Side-chain replacements in a minibinder against a VRR-NUC domain-containing protein

The target is a VRR-NUC domain-containing protein from Pasteurellaceae.

Target sequence: MNEPDFTRAVHKRLSNTVWAWKINDNYMGGIPDAYYRSVNGGRELWVEYKYLKSLPKRANTKIVPALSALQLKMLNDTLQAKQQAVVIIGYESRGIVLENPEEWVQGVAVDTFIERLMGYHQLAGYIESKVLR

Starting binder sequence: SASEQFRFIREFLDFYVANGDRTLAAVQRGEAEELVDEVIEAGAEDEEALRLYRPLRSILDDMLRSRAALVEERRRRERQ

Structure prediction before any mutation:
């Protein structure tokens, strides 16, 4: 399991009412990996995906998403433009959503990460809830 | 600038939402590059904008292909 496999698994659980685009940014380097929108052109959501192969052993160690300076800038610029942006960190067949920009920089403790893990259907439901209304 | 290029990518996505059948058909016919060039040329107000947007060609093409692949996967799932 790697980041592309994880992202694809989330996308397979999305309703057909959600438009999804995977973005391969080989030019700028900062564009979030995925974009989601309602088929009716409603609200939109930008997502940067990360994937962890293993977790730190200590419960209070911070898991910080590996964002480049440009990736972090693009996520913050998206929020300043009043659009929705999150980071999703996958681990095995589950993932956590980081909505708070403070978490993008400071991370979350391992025990918080584990507590907040969601399965593929829950992640797809989260994405749907952000764009369908 | 990077911010202007990002804004254009978002406007290109607005185009896809409004023209979904056309964009899907273009990818299925192997005409994604022609569609991307057409939208860049239509979206650029002047030569400076055109110079700024043309380098985005590969990003926009990959977005079209990724979308088409997802649509095909969803259709395959529904036939089962």
């Amino acid at each position: 399991m790697n980041e592309p496999d994880f992202t694809r698994a989330v996308h397979k659980r999305l309703s057909n009412t959600v438009w999804a685009w995977k973005i391969n940014d080989n030019y700028m380097g900062g564009i979030p990996d995925a974009y989601y929108r309602s088929v009716n052109g409603g609200r939109e959501l930008w997502v940067e995906y990360k994937y962890l192969k293993s977790l730190p052993k200590r419960a209070n160690t911070k898991i910080v998403p590996a964002l480049s300076a440009l990736q972090l800038k693009m996520l913050n610029d998206t929020l300043q433009a009043k659009q929705q942006a999150v980071v999703i960190i996958g681990y095995e067949s589950r993932g956590i959503v980081l909505e708070n920009p403070e978490e993008w920089v400071q991370g979350v403790a391992v025990d918080t990460f584990i507590e907040r893990l969601m399965g593929y259907h829950q992640l797809a439901g989260y994405i749907e809830s952000k764009v369908l209304r | 600038s990077a911010s202007e290029q990002f804004r254009f990518i978002r406007e290109f996505l607005d185009f896809y939402v409004a023209n979904g059948d056309r964009t899907l058909a273009a990818v299925q016919r192997g005409e994604a590059e022609e569609l991307v060039d057409e939208v860049i040329e239509a979206g650029a107000e002047d030569e400076e904008a055109l110079r700024l947007y043309r380098p985005l060609r590969s990003i926009l093409d990959d977005m079209l292909r990724s979308r088409a692949a997802l649509v095909e996967e969803r259709r395959r799932r529904e036939r089962q």

Every structure and binding outcome described here comes from computation, not measurement.

The first design carries F6A, a large loss for predicted binding. In the starting binder, F6 reaches from helix 1 into a nonpolar cluster formed by the target's I31, P32, W46 and M74. Alanine cuts that side chain down to a methyl group, and the model can no longer place the binder reliably. The likely cause is the removal of so much hydrophobic surface with nothing to compensate. The starting sequence remains the current lead.

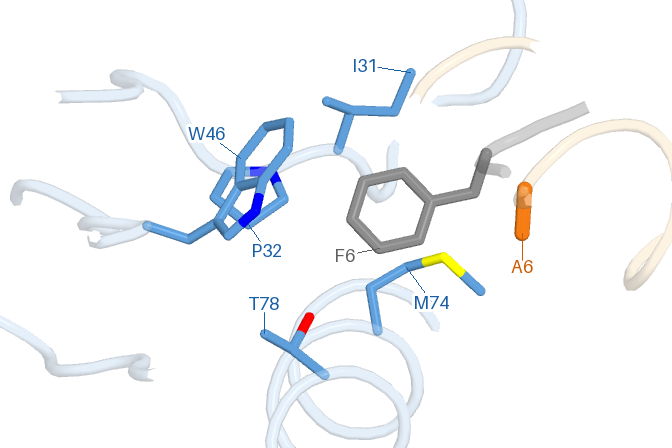
F6A laid onto the earlier pose, with the old side chain gray, the new one orange and target residues I31, P32, W46, M74 and T78 blue. These views use one predicted model apiece and draw its polar contacts as dashes; the text counts only contacts that most of the models share.

Once D14S is in the sequence, predicted affinity is much higher. The binder's D14, on helix 1, forms a salt bridge with target R37, whereas serine only grazes target R37 and Q83. Contacts also shift elsewhere: binder L13 gains target W19, and binder I59 and D62 engage target W21, while some packing on target I23, D25 and I31 is lost. Giving up a salt bridge does not explain a gain, so the benefit may lie in a different seating of the whole binder. This design becomes the current lead.

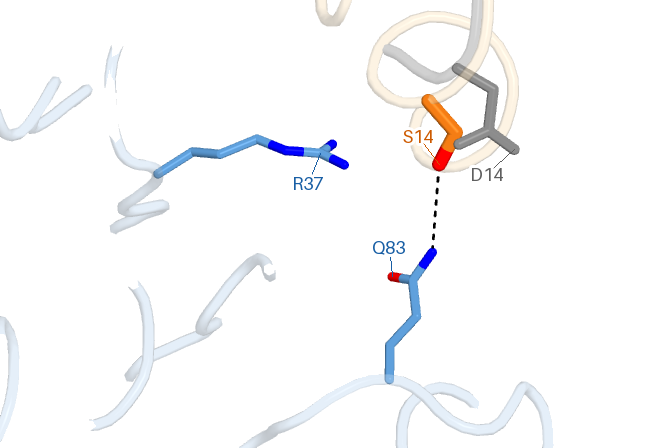
D14S beside target R37 and Q83, with the old binder laid onto the new pose.

The bottom line on L70F is improved binding in the model. On helix 4, the leucine rests against target W19 and V39. Phenylalanine keeps both and extends to target N16, T17 and V18, and the binder's R74 gains a hydrogen bond to the backbone of target N16. The broad ring probably covers this stretch of loop and strand more fully than leucine can. The replacement is carried forward.

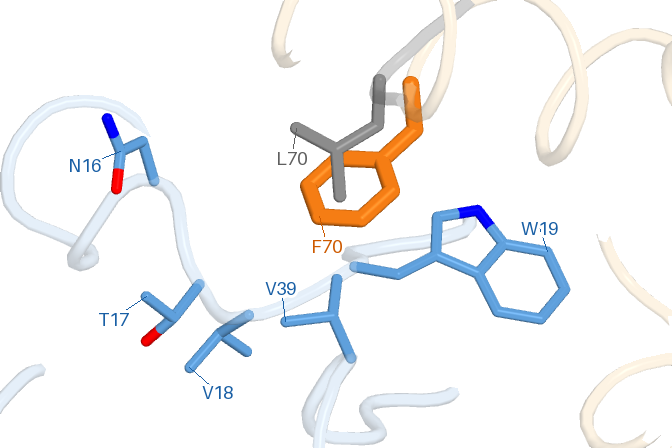
L70F with target N16, T17, V18, W19 and V39.

Together, A49Q and M63A are a gain for predicted binding. Binder position 49 has no lasting contact with the target as either residue. M63 lies against target W19 and W21, while alanine touches only W21. Meanwhile, binder I59 picks up target I23 and binder L13 loses target W19. A smaller residue may let helix 4 settle against the tryptophans, but the two replacements cannot be credited separately. Both join the current lead.

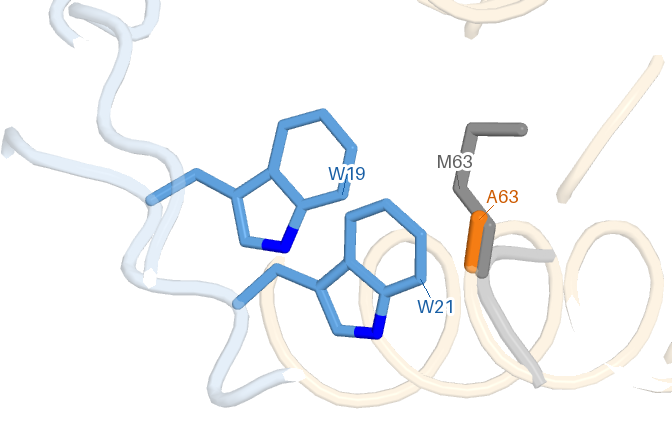
M63A next to target W19 and W21.

With S14D and Y16L in the sequence, affinity is expected to be higher. The restored aspartate regains its salt bridge with target R37, although it also sits near the like charge of target E44. The binder's Y16, which lies on target W21 in the starting design, has no stable partner by this stage, and leucine just brushes target W19. These contacts do not settle which replacement helps. Since removing the same aspartate is favorable in the starting binder, its value may depend on its surroundings. Both replacements are kept.

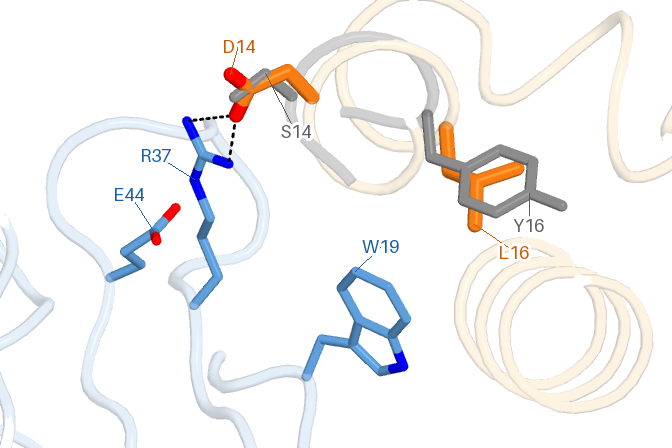
S14D and Y16L with target W19, R37 and E44.

For D14S with Q49A, the prediction is that binding is essentially unaffected. Serine gives up the attraction to target R37 but also escapes the repulsion from target E44, and the two effects may roughly cancel. Binder position 49 again stays clear of the target. The result hints that the preceding gain owes more to L16 than to D14, although the accompanying replacement prevents a clean comparison. The current lead keeps D14 and Q49.

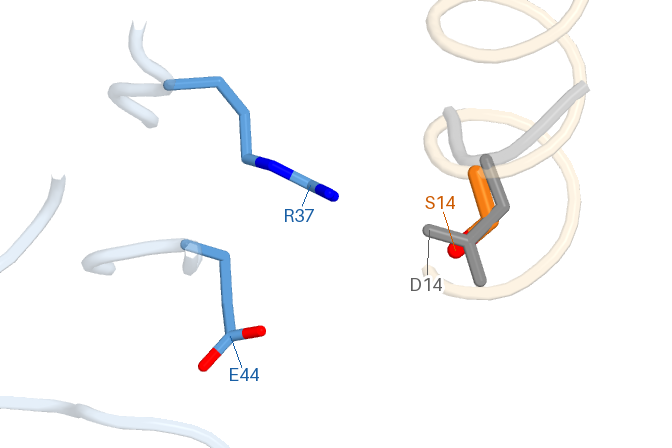
D14S near target R37 and E44.

I9L is binding-neutral in the model. The isoleucine on helix 1 contacts target I31, and leucine reaches target W21 and W46 as well. The two side chains are equal in size and similarly nonpolar, so they may bury a comparable area even though leucine has more neighbors. The current lead retains I9.

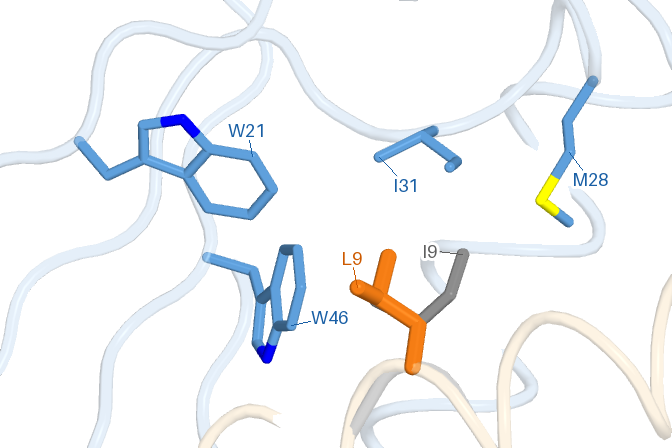
I9L among target W21, M28, I31 and W46.

Once S3R is in place, computed affinity is about the same. Near the start of helix 1, serine hydrogen bonds to target K73 and D77. Arginine makes a salt bridge with D77 but brings its positive charge close to K73, and binder I9 loses touch with target I31. Where opposite charges sit side by side on a target, a charged partner plausibly pays at one for what it gains at the other. S3 stays.

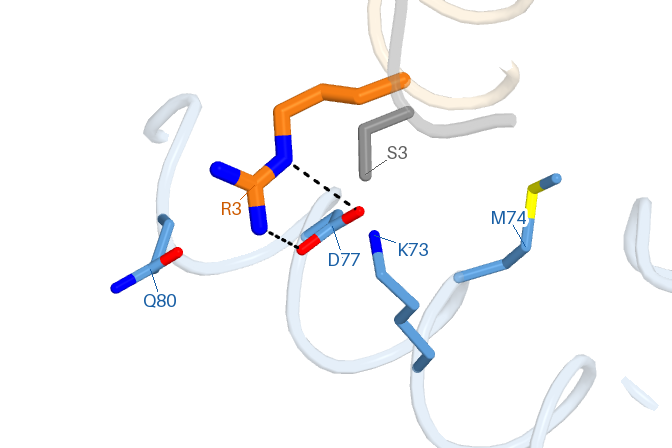
S3R with target K73, M74, D77 and Q80.

The verdict on F6V with V17Y is little change in predicted binding. Valine keeps target M74 and adds M28, but gives up the phenylalanine's contacts with I31, P32, W46 and D77. The binder's S3 also loses its hydrogen bonds. At the other end of helix 1, tyrosine preserves the packing of V17 on target W19 and R37 and adds hydrogen bonds to the backbone of target S38 and G41. Valine may retain enough nonpolar bulk to avoid the fate of alanine, or the tyrosine may offset a loss. Neither replacement is adopted.

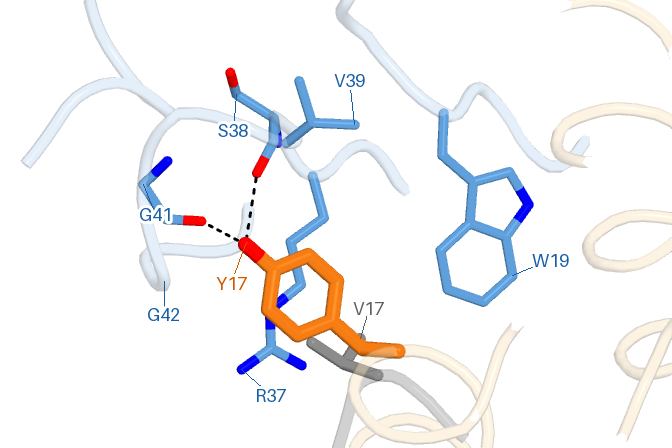
V17Y with target W19, R37, S38, V39, G41 and G42.

D62S and R67F together are predicted to be binding-neutral. Serine hydrogen bonds to target W21 as aspartate does, which suggests that this contact needs no charge. Phenylalanine lies against target W19 as arginine does, consistent with both having flat groups that can rest on an indole ring. Binder I59 loses target I23 and D25 without an evident net cost. The current lead is unchanged.

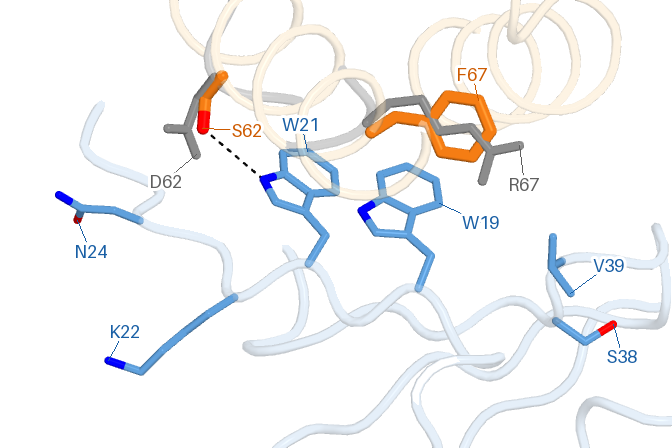
D62S and R67F with target W19, W21, K22, N24, S38 and V39.

With R74Y in the sequence, modelled affinity stays roughly level. The arginine on helix 4 hydrogen bonds to target N16, including its backbone, and leans on target V39. Tyrosine drops those bonds and lies against target T17 and V39. Hydrogen bonds at the rim of an interface compete with water, so exchanging them for packing may be an even trade. R74 is retained.

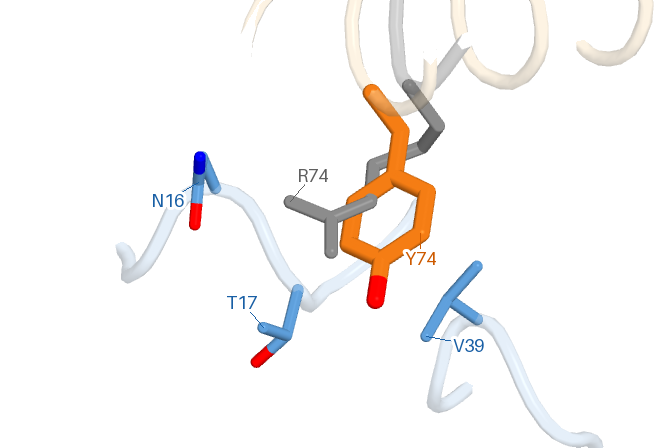
R74Y beside target N16, T17 and V39.

The bottom line on R10K with D62H is no appreciable effect on predicted binding. Lysine keeps the arginine's contact with target W46 and adds hydrogen bonds to target T78 and Q83. Histidine maintains the bond to target W21, while binder I59 again loses target I23 and D25. The new polar contacts may only repay the cost of ordering a flexible lysine and stripping away its water. Neither replacement goes forward.

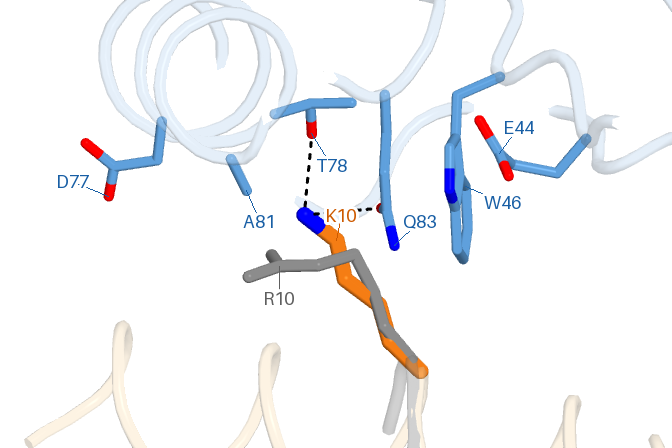
R10K with target E44, W46, D77, T78, A81 and Q83.

L13R is a loss for predicted binding. The leucine on helix 1 sits among the aromatic rings of target W21, Y35 and W46. Arginine reaches target W19, hydrogen bonds to Y35 and forms a salt bridge with E44, but it abandons W21 and W46. The neighboring binder residue D14 also loses its salt bridge to target R37. A charged group is probably a poor substitute for a compact hydrocarbon in this aromatic patch, even when it finds polar partners. The current lead keeps L13.

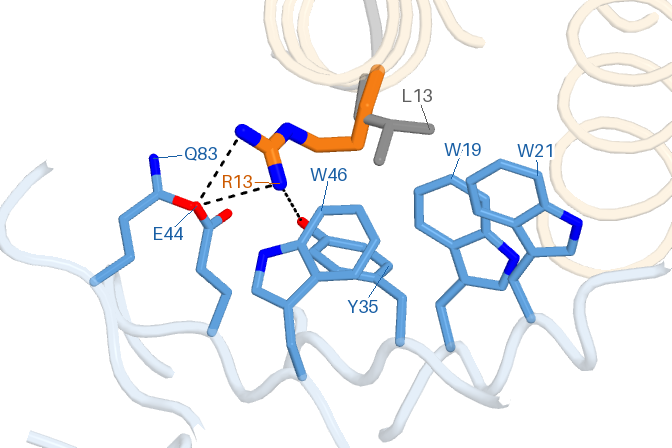
L13R among target W19, W21, Y35, E44, W46 and Q83.

Once R77E is introduced, affinity is expected to be much the same. Near the end of helix 4, arginine touches target N16, and glutamate keeps that contact while adding a hydrogen bond. Asparagine is uncharged and can both donate and accept hydrogen bonds, which may be why reversing the charge matters so little. The replacement is set aside.

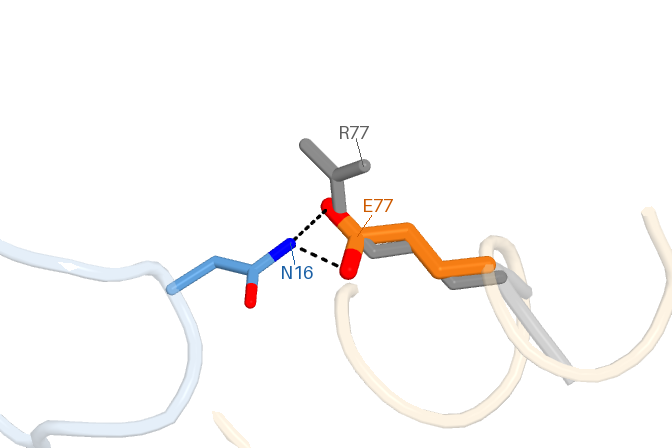
R77E beside target N16.

For S3K, the computed result is that binding is largely unaffected. Lysine trades the serine's hydrogen bonds with target K73 and D77 for packing on D77 and a hydrogen bond to target Q80. As with arginine here, binder I9 loses target I31. This end of helix 1 appears to accept several polar arrangements without preferring any, and the current lead stands.

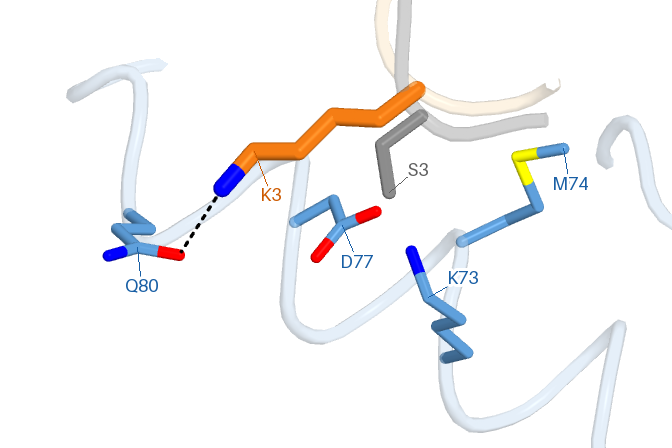
S3K with target K73, M74, D77 and Q80.

Q49A combined with R67F is neutral for predicted binding. Binder position 49 still has no regular partner on the target. Phenylalanine keeps target W19 and adds V39, while binder I59 loses target D25 and binder R74 loses a hydrogen bond to target N16. Small gains and losses may balance, and neither replacement is kept.

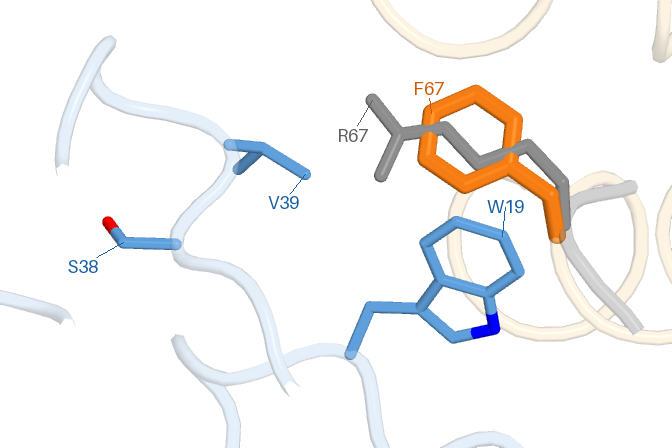
R67F with target W19, S38 and V39.

With G20P and R67F in the sequence, predicted affinity is essentially unchanged. Binder position 20, in helix 2, makes no sustained contact with the target as either flexible glycine or rigid proline. Phenylalanine again takes the arginine's place on target W19, and binder R74 again loses a hydrogen bond to target N16. In none of its pairings does R67F bring a net advantage, which suggests that arginine already serves this spot adequately. The current lead is unchanged.

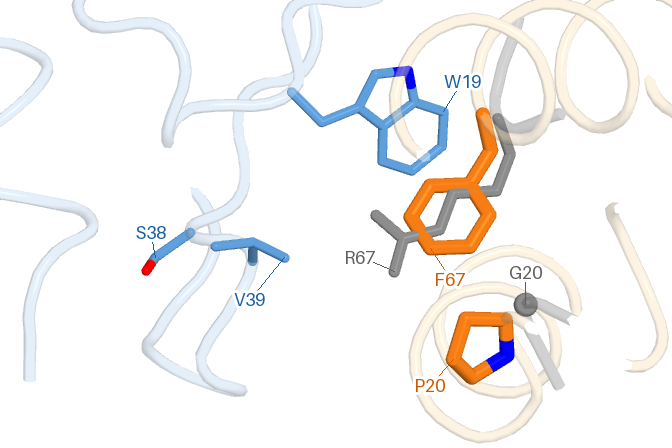
R67F and G20P, with target W19, S38 and V39.

The best design overall is the one reached with S14D and Y16L. It differs from the start by Y16L, A49Q, M63A and L70F, its interface is modelled with confidence, and its predicted binding is far better than that of the starting binder.

Final binder sequence: SASEQFRFIREFLDFLVANGDRTLAAVQRGEAEELVDEVIEAGAEDEEQLRLYRPLRSILDDALRSRAAFVEERRRRERQ

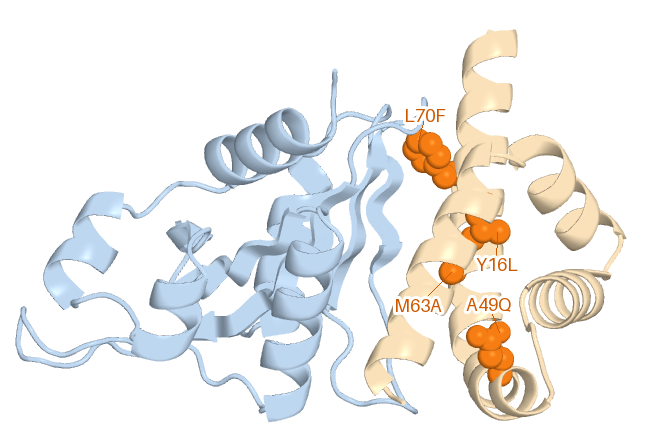
The whole final complex, with the target pale blue, the binder pale orange and the side chains that differ from the start shown as orange spheres.

The predictions favor a binder that lays two helices across the target's aromatic residues W19, W21, Y35 and W46. On helix 1, the clearest needs are nonpolar bulk at position 6, where phenylalanine meets target I31, P32, W46 and M74, and a hydrophobic residue such as leucine at position 13. Valine at position 6 is tolerated alongside Y17 but is untested alone. On helix 4, phenylalanine is preferred to leucine at position 70, against target T17 to W19 and V39. Binder I59, a small residue at 63 and a hydrogen-bonding residue at 62 surround target W21, although A63, like L16 and Q49, is supported only as part of a pair.

The predictions are more permissive at binder positions 3, 9, 10, 62, 67, 74 and 77, where the alternatives tried rearrange contacts without a net gain. The salt bridge from binder position 14 to target R37 also appears dispensable. What they argue against is shrinking position 6 to alanine or putting arginine at position 13, since the modelled interface seems to depend more on its nonpolar packing than on added salt bridges or hydrogen bonds.